# Minibinder variants against an HTH MarR-type domain protein

The target is an HTH MarR-type domain-containing protein.

Target sequence: MKNLVFHEMHQKARLSNKEVNEALKDFGLYSAQWSILFCLKRFGIMTQTEIWQYLNVEAPTVTRTLVKLEQRNFIIRKEGKDKRERIVELTEEAMYLIPKIEGKIAEVEGRLLQSLSDNEVNELTRLLKKLGKDYE

Starting binder sequence: GAEDFEFLLEDLSRDAESAKLILDAAKEAAKTMSLEELQEVANQLEGYAKVFGSDEGEEDFGDPDEEDRAIAAHPQEAYEFLRDYIEKNQ

Modelled complex:
Amino acid sequence: MKNLVFHEMHQKARLSNKEVNEALKDFGLYSAQWSILFCLKRFGIMTQTEIWQYLNVEAPTVTRTLVKLEQRNFIIRKEGKDKRERIVELTEEAMYLIPKIEGKIAEVEGRLLQSLSDNEVNELTRLLKKLGKDYE
Amino acid sequence: GAEDFEFLLEDLSRDAESAKLILDAAKEAAKTMSLEELQEVANQLEGYAKVFGSDEGEEDFGDPDEEDRAIAAHPQEAYEFLRDYIEKNQ
Repeated sequence: MKNLVFHEMHQKARLSNKEVNEALKDFGLYSAQWSILFCLKRFGIMTQTEIWQYLNVEAPTVTRTLVKLEQRNFIIRKEGKDKRERIVELTEEAMYLIPKIEGKIAEVEGRLLQSLSDNEVNELTRLLKKLGKDYE
Repeated sequence: GAEDFEFLLEDLSRDAESAKLILDAAKEAAKTMSLEELQEVANQLEGYAKVFGSDEGEEDFGDPDEEDRAIAAHPQEAYEFLRDYIEKNQ
């Protein structure tokens, strides 16, 4: 291959996921469960459809995951404006817990980014956002 | 119609008790829908049960547990009911 950008992205994504999953064990969460909580914190109330479309995963996988989060009282599901949809929102317990999870993840990410300067991190972020931007 | 059934699958897959109603819904669909529509519903049921209850999910979402498989048994049963119904009425 002429360039290794996508190979490195795949390898570092796996490393990041492995380290984040290890950190999430203290909270009894998988990284995908955290991804759903993060989306809800960032975007607010979402429908189940919006969640599986945003995460680009199959609907039954998201439904199964939401069942687990609901059983742990991290989310609730309610009837939306359209009776054929359910909205998902964070509970107060989840809102309390999320900053603690974010703090733990920030420690992991700090270690993963240790070899980069602040400028290098910012530039990497900028370049990743450009990737595929005009692909559509 | 068939799109209403997709929502119903998501809504009733809360636990094994709720999922029991999926078979009842399939039986009601058999009374009102065309065989073409029922085939579409049957395909949805089969795919849903397979993804919900099997190890074929996304990498980071964890494997289904015994409760997940208990839930998935109901859309599987509903699929088998509609499959048999469609075959009999062709």

All structures and binding effects described here are computed predictions, and none has been tested by experiment.

## Lys50→Arg

Binder Lys50, in helix 3, has no stable contact with the target. With arginine here, the variant comes out about level with the start in the prediction. Arg50 finds no partner either. The start remains the working design, which is replaced only when a variant comes out ahead of it.

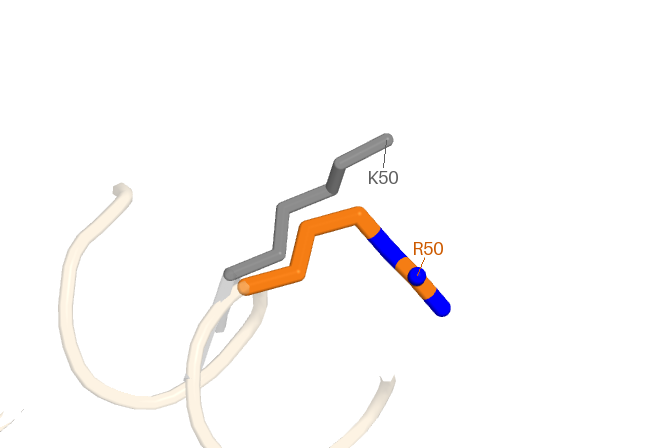
Lys50→Arg, with the old side chain gray and the new one orange; target residues, blue in close-ups, are too distant to appear. Only one of the repeated predictions is pictured each time, with dashes for its possible hydrogen bonds; only those that persist from model to model count as bonds in the text.

## Gly62→Ala

Gly62, in the binder's loop between helices 3 and 4, grazes target Tyr30 and Arg64. Alanine leaves the prediction essentially unchanged. It rests against Tyr30 and hydrogen-bonds to Arg64 through its backbone, so a methyl group seems to fit without adding much.

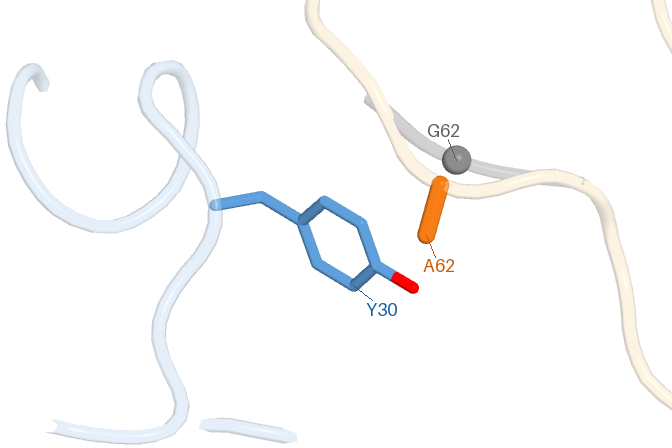
Gly62→Ala beside target Tyr30.

## Phe52→Trp

Phe52 of binder helix 3 lies against target Pro60, Thr63 and Arg64. Tryptophan roughly ties with it in the prediction. The larger ring keeps Thr63 and Arg64 and trades Pro60 for Val67, suggesting that either aromatic can cover this patch.

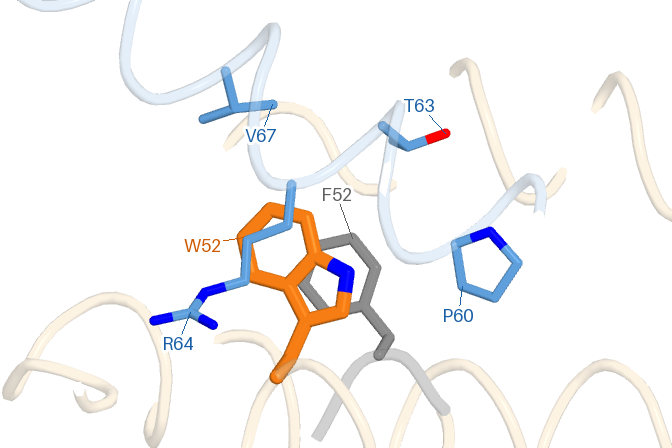
Phe52→Trp with target Pro60, Thr63, Arg64 and Val67.

## Phe52→Asn and Pro64→Tyr

This variant replaces the same phenylalanine along with binder loop residue Pro64, which leans on target Arg64. It comes out far behind in the prediction, with no reliable bound arrangement. Lost aromatic packing and a looser loop are both plausible causes.

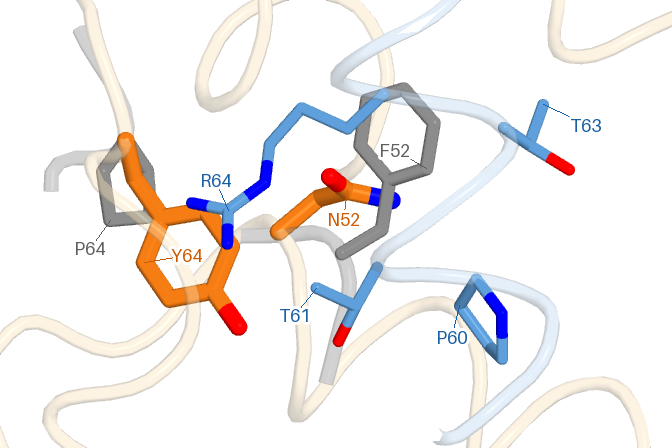
Phe52→Asn and Pro64→Tyr, overlaid on the earlier pose, with target Pro60, Thr61, Thr63 and Arg64.

## Arg14→Glu

In binder helix 1, Arg14 only brushes target Val67, Glu70 and Arg77. Reversing its charge puts the variant behind in the prediction. The binder cannot be placed with confidence, and such light original contacts do not explain the loss.

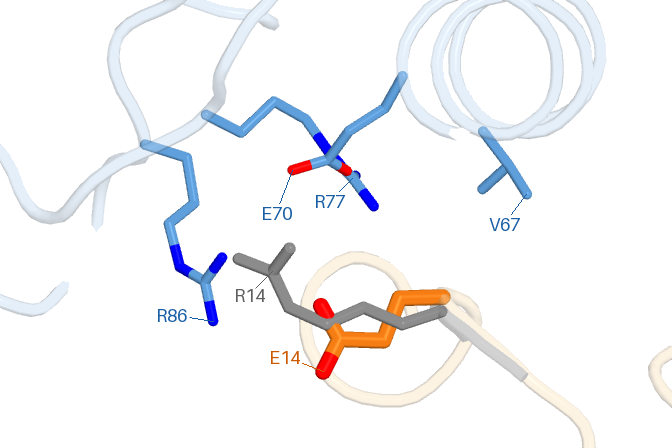
Arg14→Glu with target Val67, Glu70, Arg77 and Arg86.

## Asp55→Pro

Asp55 sits in the binder's loop just after helix 3, without a lasting target contact. The proline variant comes out far ahead in the prediction and becomes the working design.

Pro55 has no steady partner either, but binder Tyr48 now packs against and hydrogen-bonds to target Thr63, and binder Val51 shifts from target Glu58 to Arg64. Binder Phe7 and Asp60 lose target Arg86 and Asn17, respectively. The benefit is probably indirect: proline restricts the backbone and may help seat helix 3.

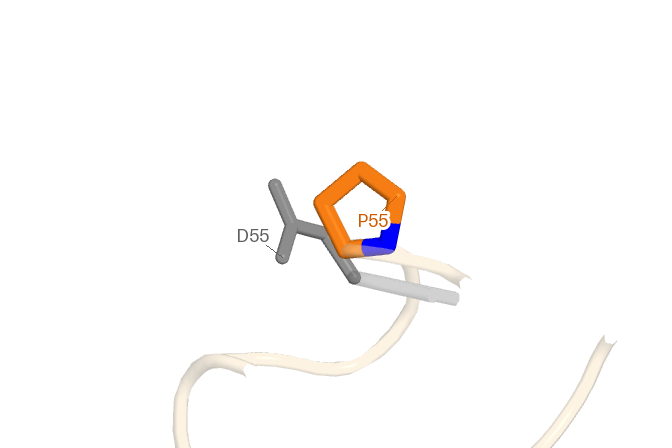
Asp55→Pro, with the old binder overlaid on the new pose and no target residue near enough to draw.

## Tyr48→Lys

Binder Tyr48, in helix 3, covers target Pro60 and Thr63 and hydrogen-bonds to the latter. Lysine falls far behind in the prediction and yields no dependable pose. A flexible, charged chain probably cannot replace a ring that provides both a flat surface and a well-placed hydroxyl.

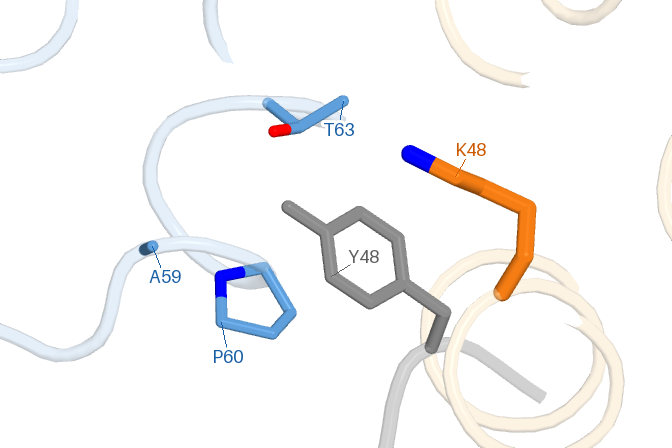
Tyr48→Lys with target Ala59, Pro60 and Thr63.

## Asp4→Gln and Glu59→Tyr

Asp4 in binder helix 1 forms a salt bridge with target Arg84, while binder loop residue Glu59 skims target Asn21 and Tyr30. Together the changes come out far behind in the prediction. Tyr59 settles against target Ala32, Ser35 and Val57, but Gln4 has no steady partner and binder Asp60 loses its hydrogen bond to target Ser31. The polar losses may outweigh the new packing, though neither change is isolated.

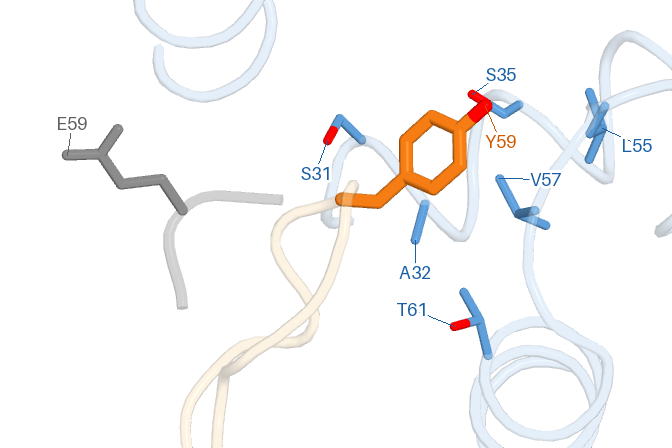
Glu59→Tyr, with the old binder overlaid on the new pose, near target Ser31, Ala32, Ser35 and Val57.

## Glu10→Trp and Pro64→Tyr

Binder Glu10, in helix 1, lightly contacts target Gln48, Trp52, Ala59 and Thr63, and binder Pro64 now only grazes target Arg64. The prediction places this pair behind. Trp10 spreads over target Gln48, Thr63, Leu66, Arg77 and Arg86, while Tyr64 remains peripheral. Losing proline's rigidity could cost more than that packing returns, but the contacts do not settle the cause.

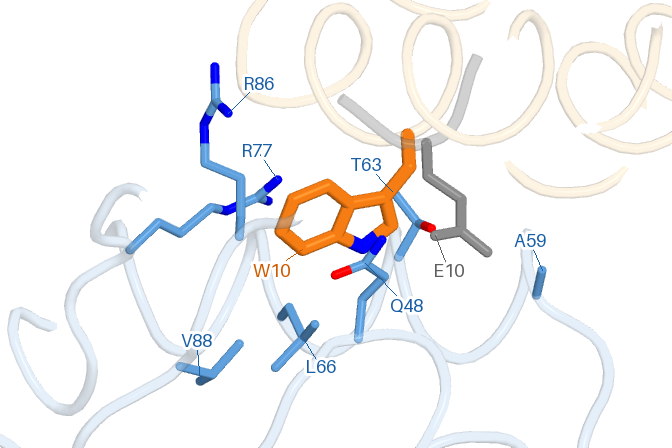
Glu10→Trp with target Gln48, Thr63, Leu66, Arg77 and Arg86.

## Val51→Tyr and Phe52→Asp

These neighbors in binder helix 3 share target Arg64, with Val51 also meeting target Pro60, and Phe52 meeting target Thr63 and Val67. The variant lands far behind in the prediction. Tyr51 reaches target Thr61 and Arg64, Asp52 disengages, and the binder's loop loses hydrogen bonds to target Ser31 and Arg64. Aspartate likely covers this patch poorly, although tyrosine's bulk may contribute.

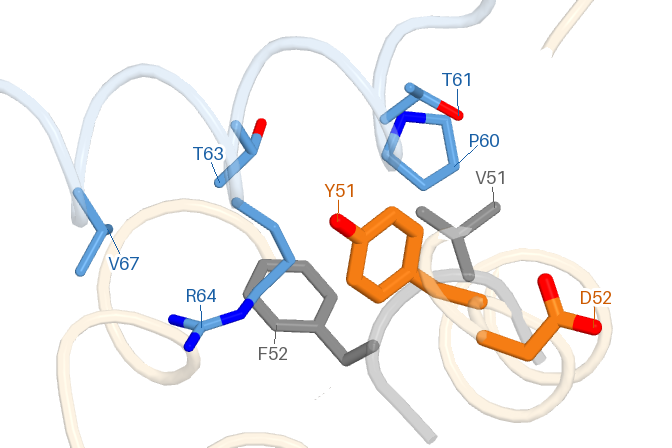
Val51→Tyr and Phe52→Asp with target Pro60, Thr61, Thr63, Arg64 and Val67.

## Phe52→Gln

Here binder Phe52, lying on target Thr63, Arg64 and Val67, changes alone. Glutamine comes out behind in the prediction. It offers only a backbone hydrogen bond to Arg64, and binder Val51 loses its packing too. Since tryptophan is tolerated, the position appears to need a large, nonpolar face.

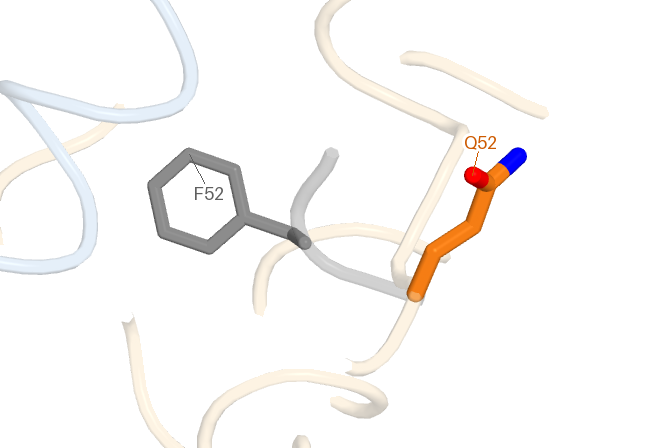
Phe52→Gln, with the old binder overlaid on the new pose and no target residue within drawing range.

## Asp65→Leu

Binder loop residue Asp65 makes a salt bridge with target Lys68. With leucine, the variant drops behind in the prediction. Leu65 hardly reaches the lysine, and binder Asp60 and Phe61 lose target Ala32 as Phe61 shifts toward target Arg64 and Thr65. The charge pair may hold the loop in register.

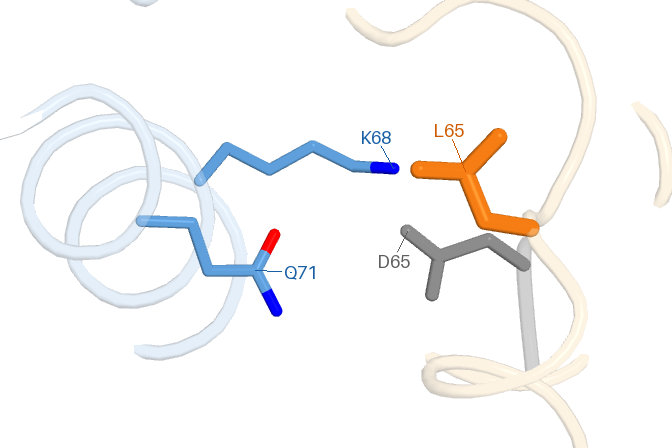
Asp65→Leu with target Lys68 and Gln71.

## Asp65→Gln

The same binder aspartate, paired with target Lys68, now becomes a neutral amide. This variant comes out far behind in the prediction. The salt bridge and the loop's contacts with target Ala32 again disappear, suggesting that polarity cannot substitute for charge. Why glutamine trails more than leucine is unclear.

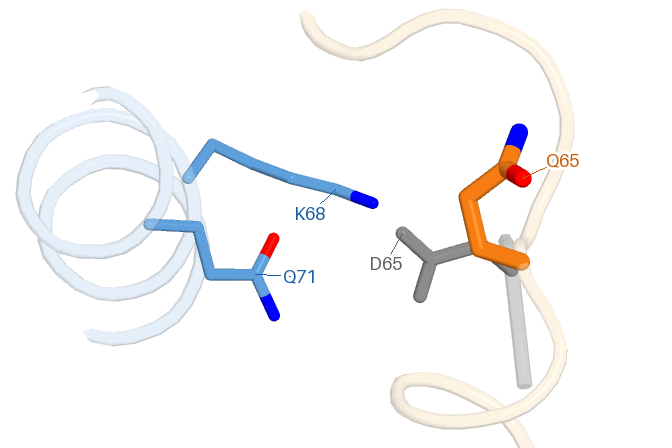
Asp65→Gln with target Lys68 and Gln71.

## Phe61→Tyr and Asp63→Pro

In the binder's loop, Phe61 rests on target Ala32 and Thr61, and the backbone of Asp63 hydrogen-bonds to target Arg64. The pair comes out ahead in the prediction, and both changes join Pro55 in the working design.

Those contacts persist, while Tyr61 adds a backbone hydrogen bond to Arg64 and Pro63 packs against target Tyr30. Binder Pro55 now meets Arg64, and binder Phe7 reaches target Lys83. A stiffer, better-fitting loop is a reasonable explanation, but neither change can be credited alone.

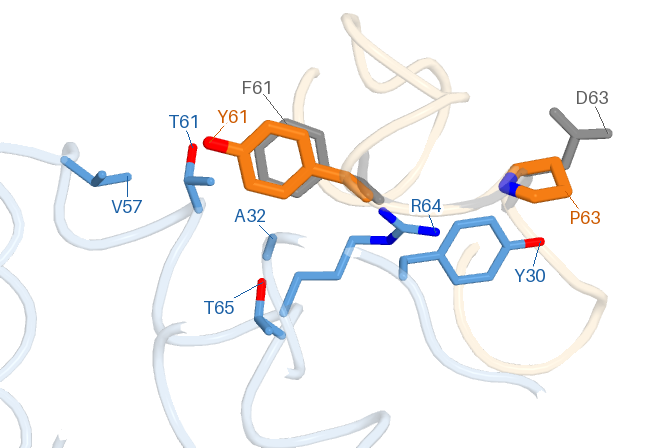
Phe61→Tyr and Asp63→Pro with target Tyr30, Ala32, Thr61 and Arg64.

## Asp11→Asn and Asp68→Trp

Both binder aspartates form salt bridges: Asp11 in helix 1 with target Arg86, and Asp68 in helix 4 with target Arg64 and Lys68. Replacing them leaves the variant behind in the prediction. Asn11 and Trp68 keep those partners through packing and hydrogen bonds, but binder Tyr48 loses its hydrogen bond to target Thr63. Neutral contacts seem a poor exchange for charge pairing at one or both sites.

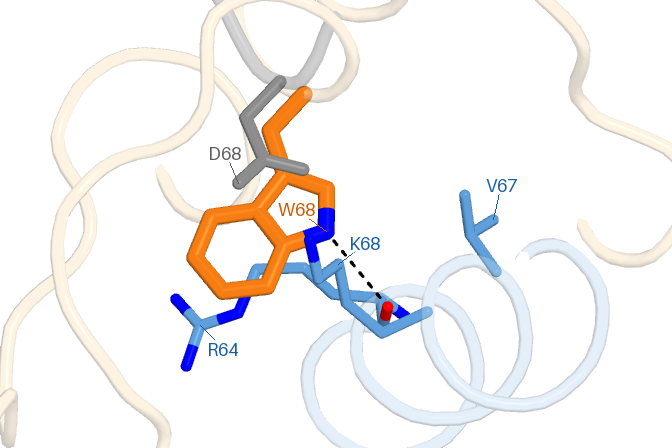
Asp68→Trp with target Arg64, Val67 and Lys68.

## Val51→Phe

Binder Val51 nestles against target Pro60 and Arg64. Phenylalanine comes out behind in the prediction. The ring adds target Thr61, but binder Phe7, Glu10 and Asp68 each lose packing, and binder Arg14 approaches the like-charged target Arg86. The extra bulk may nudge the whole binder out of position.

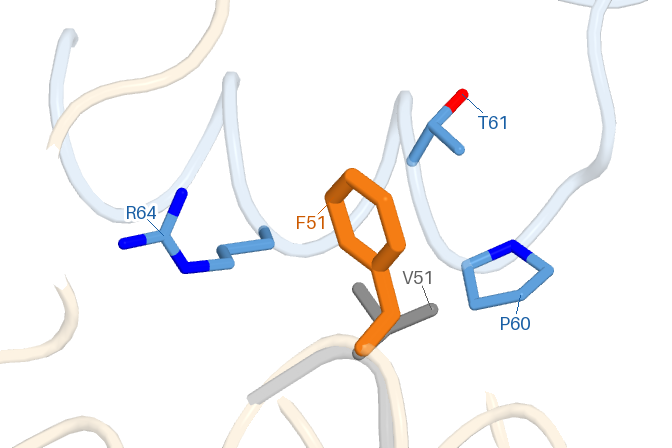
Val51→Phe with target Pro60, Thr61 and Arg64.

## Glu6→Gln

Glu6, in binder helix 1, makes only glancing contact with target Ala59. The prediction puts glutamine about level, so the working design keeps glutamate. Gln6 is just as peripheral, and although binder Glu10 switches from target Gln48 to Trp52, the charge here appears to matter little.

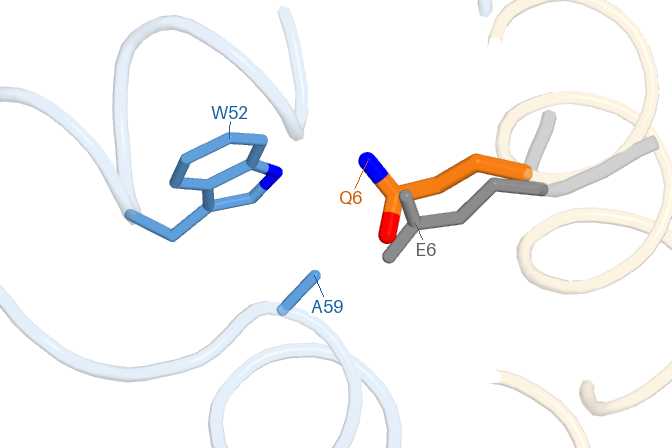
Glu6→Gln with target Trp52 and Ala59.

## Asp60→Lys and Pro63→Ser

In the binder's loop, Asp60 hydrogen-bonds to target Asn21 and Ser31 and pairs backbones with target Ala32, while binder Pro63 engages target Tyr30 and Arg64. The variant comes out far behind in the prediction. Lys60 keeps the Ala32 bond but leaves Asn21 and Ser31 for target Glu58, and Ser63 only brushes target Tyr30 and Lys68. Losing the carboxylate's hydrogen bonds, proline's packing, or both is the likely cause.

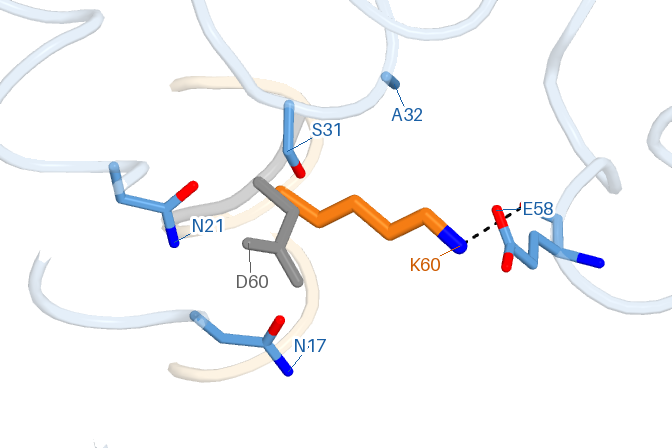
Asp60→Lys with target Asn17, Asn21, Ser31, Ala32 and Glu58.

## The resulting design and what the predictions favor

The best design carries Asp55→Pro, Phe61→Tyr and Asp63→Pro. It comes out far ahead of the start in the prediction, with a confidently modeled interface.

Final binder sequence: GAEDFEFLLEDLSRDAESAKLILDAAKEAAKTMSLEELQEVANQLEGYAKVFGSPEGEEDYGPPDEEDRAIAAHPQEAYEFLRDYIEKNQ

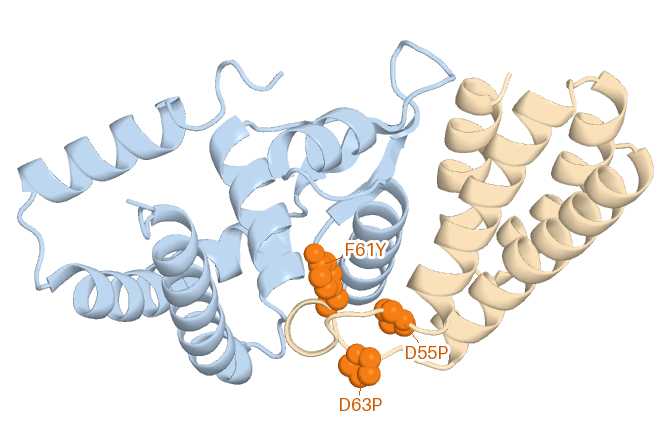
The final complex, with the target pale blue, the binder pale orange and the side chains that differ from the start as orange spheres.

The predictions favor a binder whose helix 3 covers target Pro60, Thr63, Arg64 and Val67, using tyrosine at position 48, a compact valine at 51 and phenylalanine or tryptophan at 52. They also favor a loop with prolines at 55 and 63 and tyrosine at 61, the last two supported only as a pair. This loop offers its backbone to target Arg64, while binder Asp60 hydrogen-bonds to target Asn21, Ser31 and Ala32.

Around this core, acidic side chains suit the target's basic ones: binder Asp4 pairs with target Arg84, Asp11 with Arg86, Asp65 with Lys68, and Asp68 with Arg64 and Lys68. The evidence is clearest for Asp65, the only one changed alone.

In the binder, the predictions argue against neutralizing these acids, placing lysine at 48, enlarging 51, giving up the ring at 52 or reversing the charge at 14. Added bulk deserves particular caution, since several variants gain packing yet come out behind.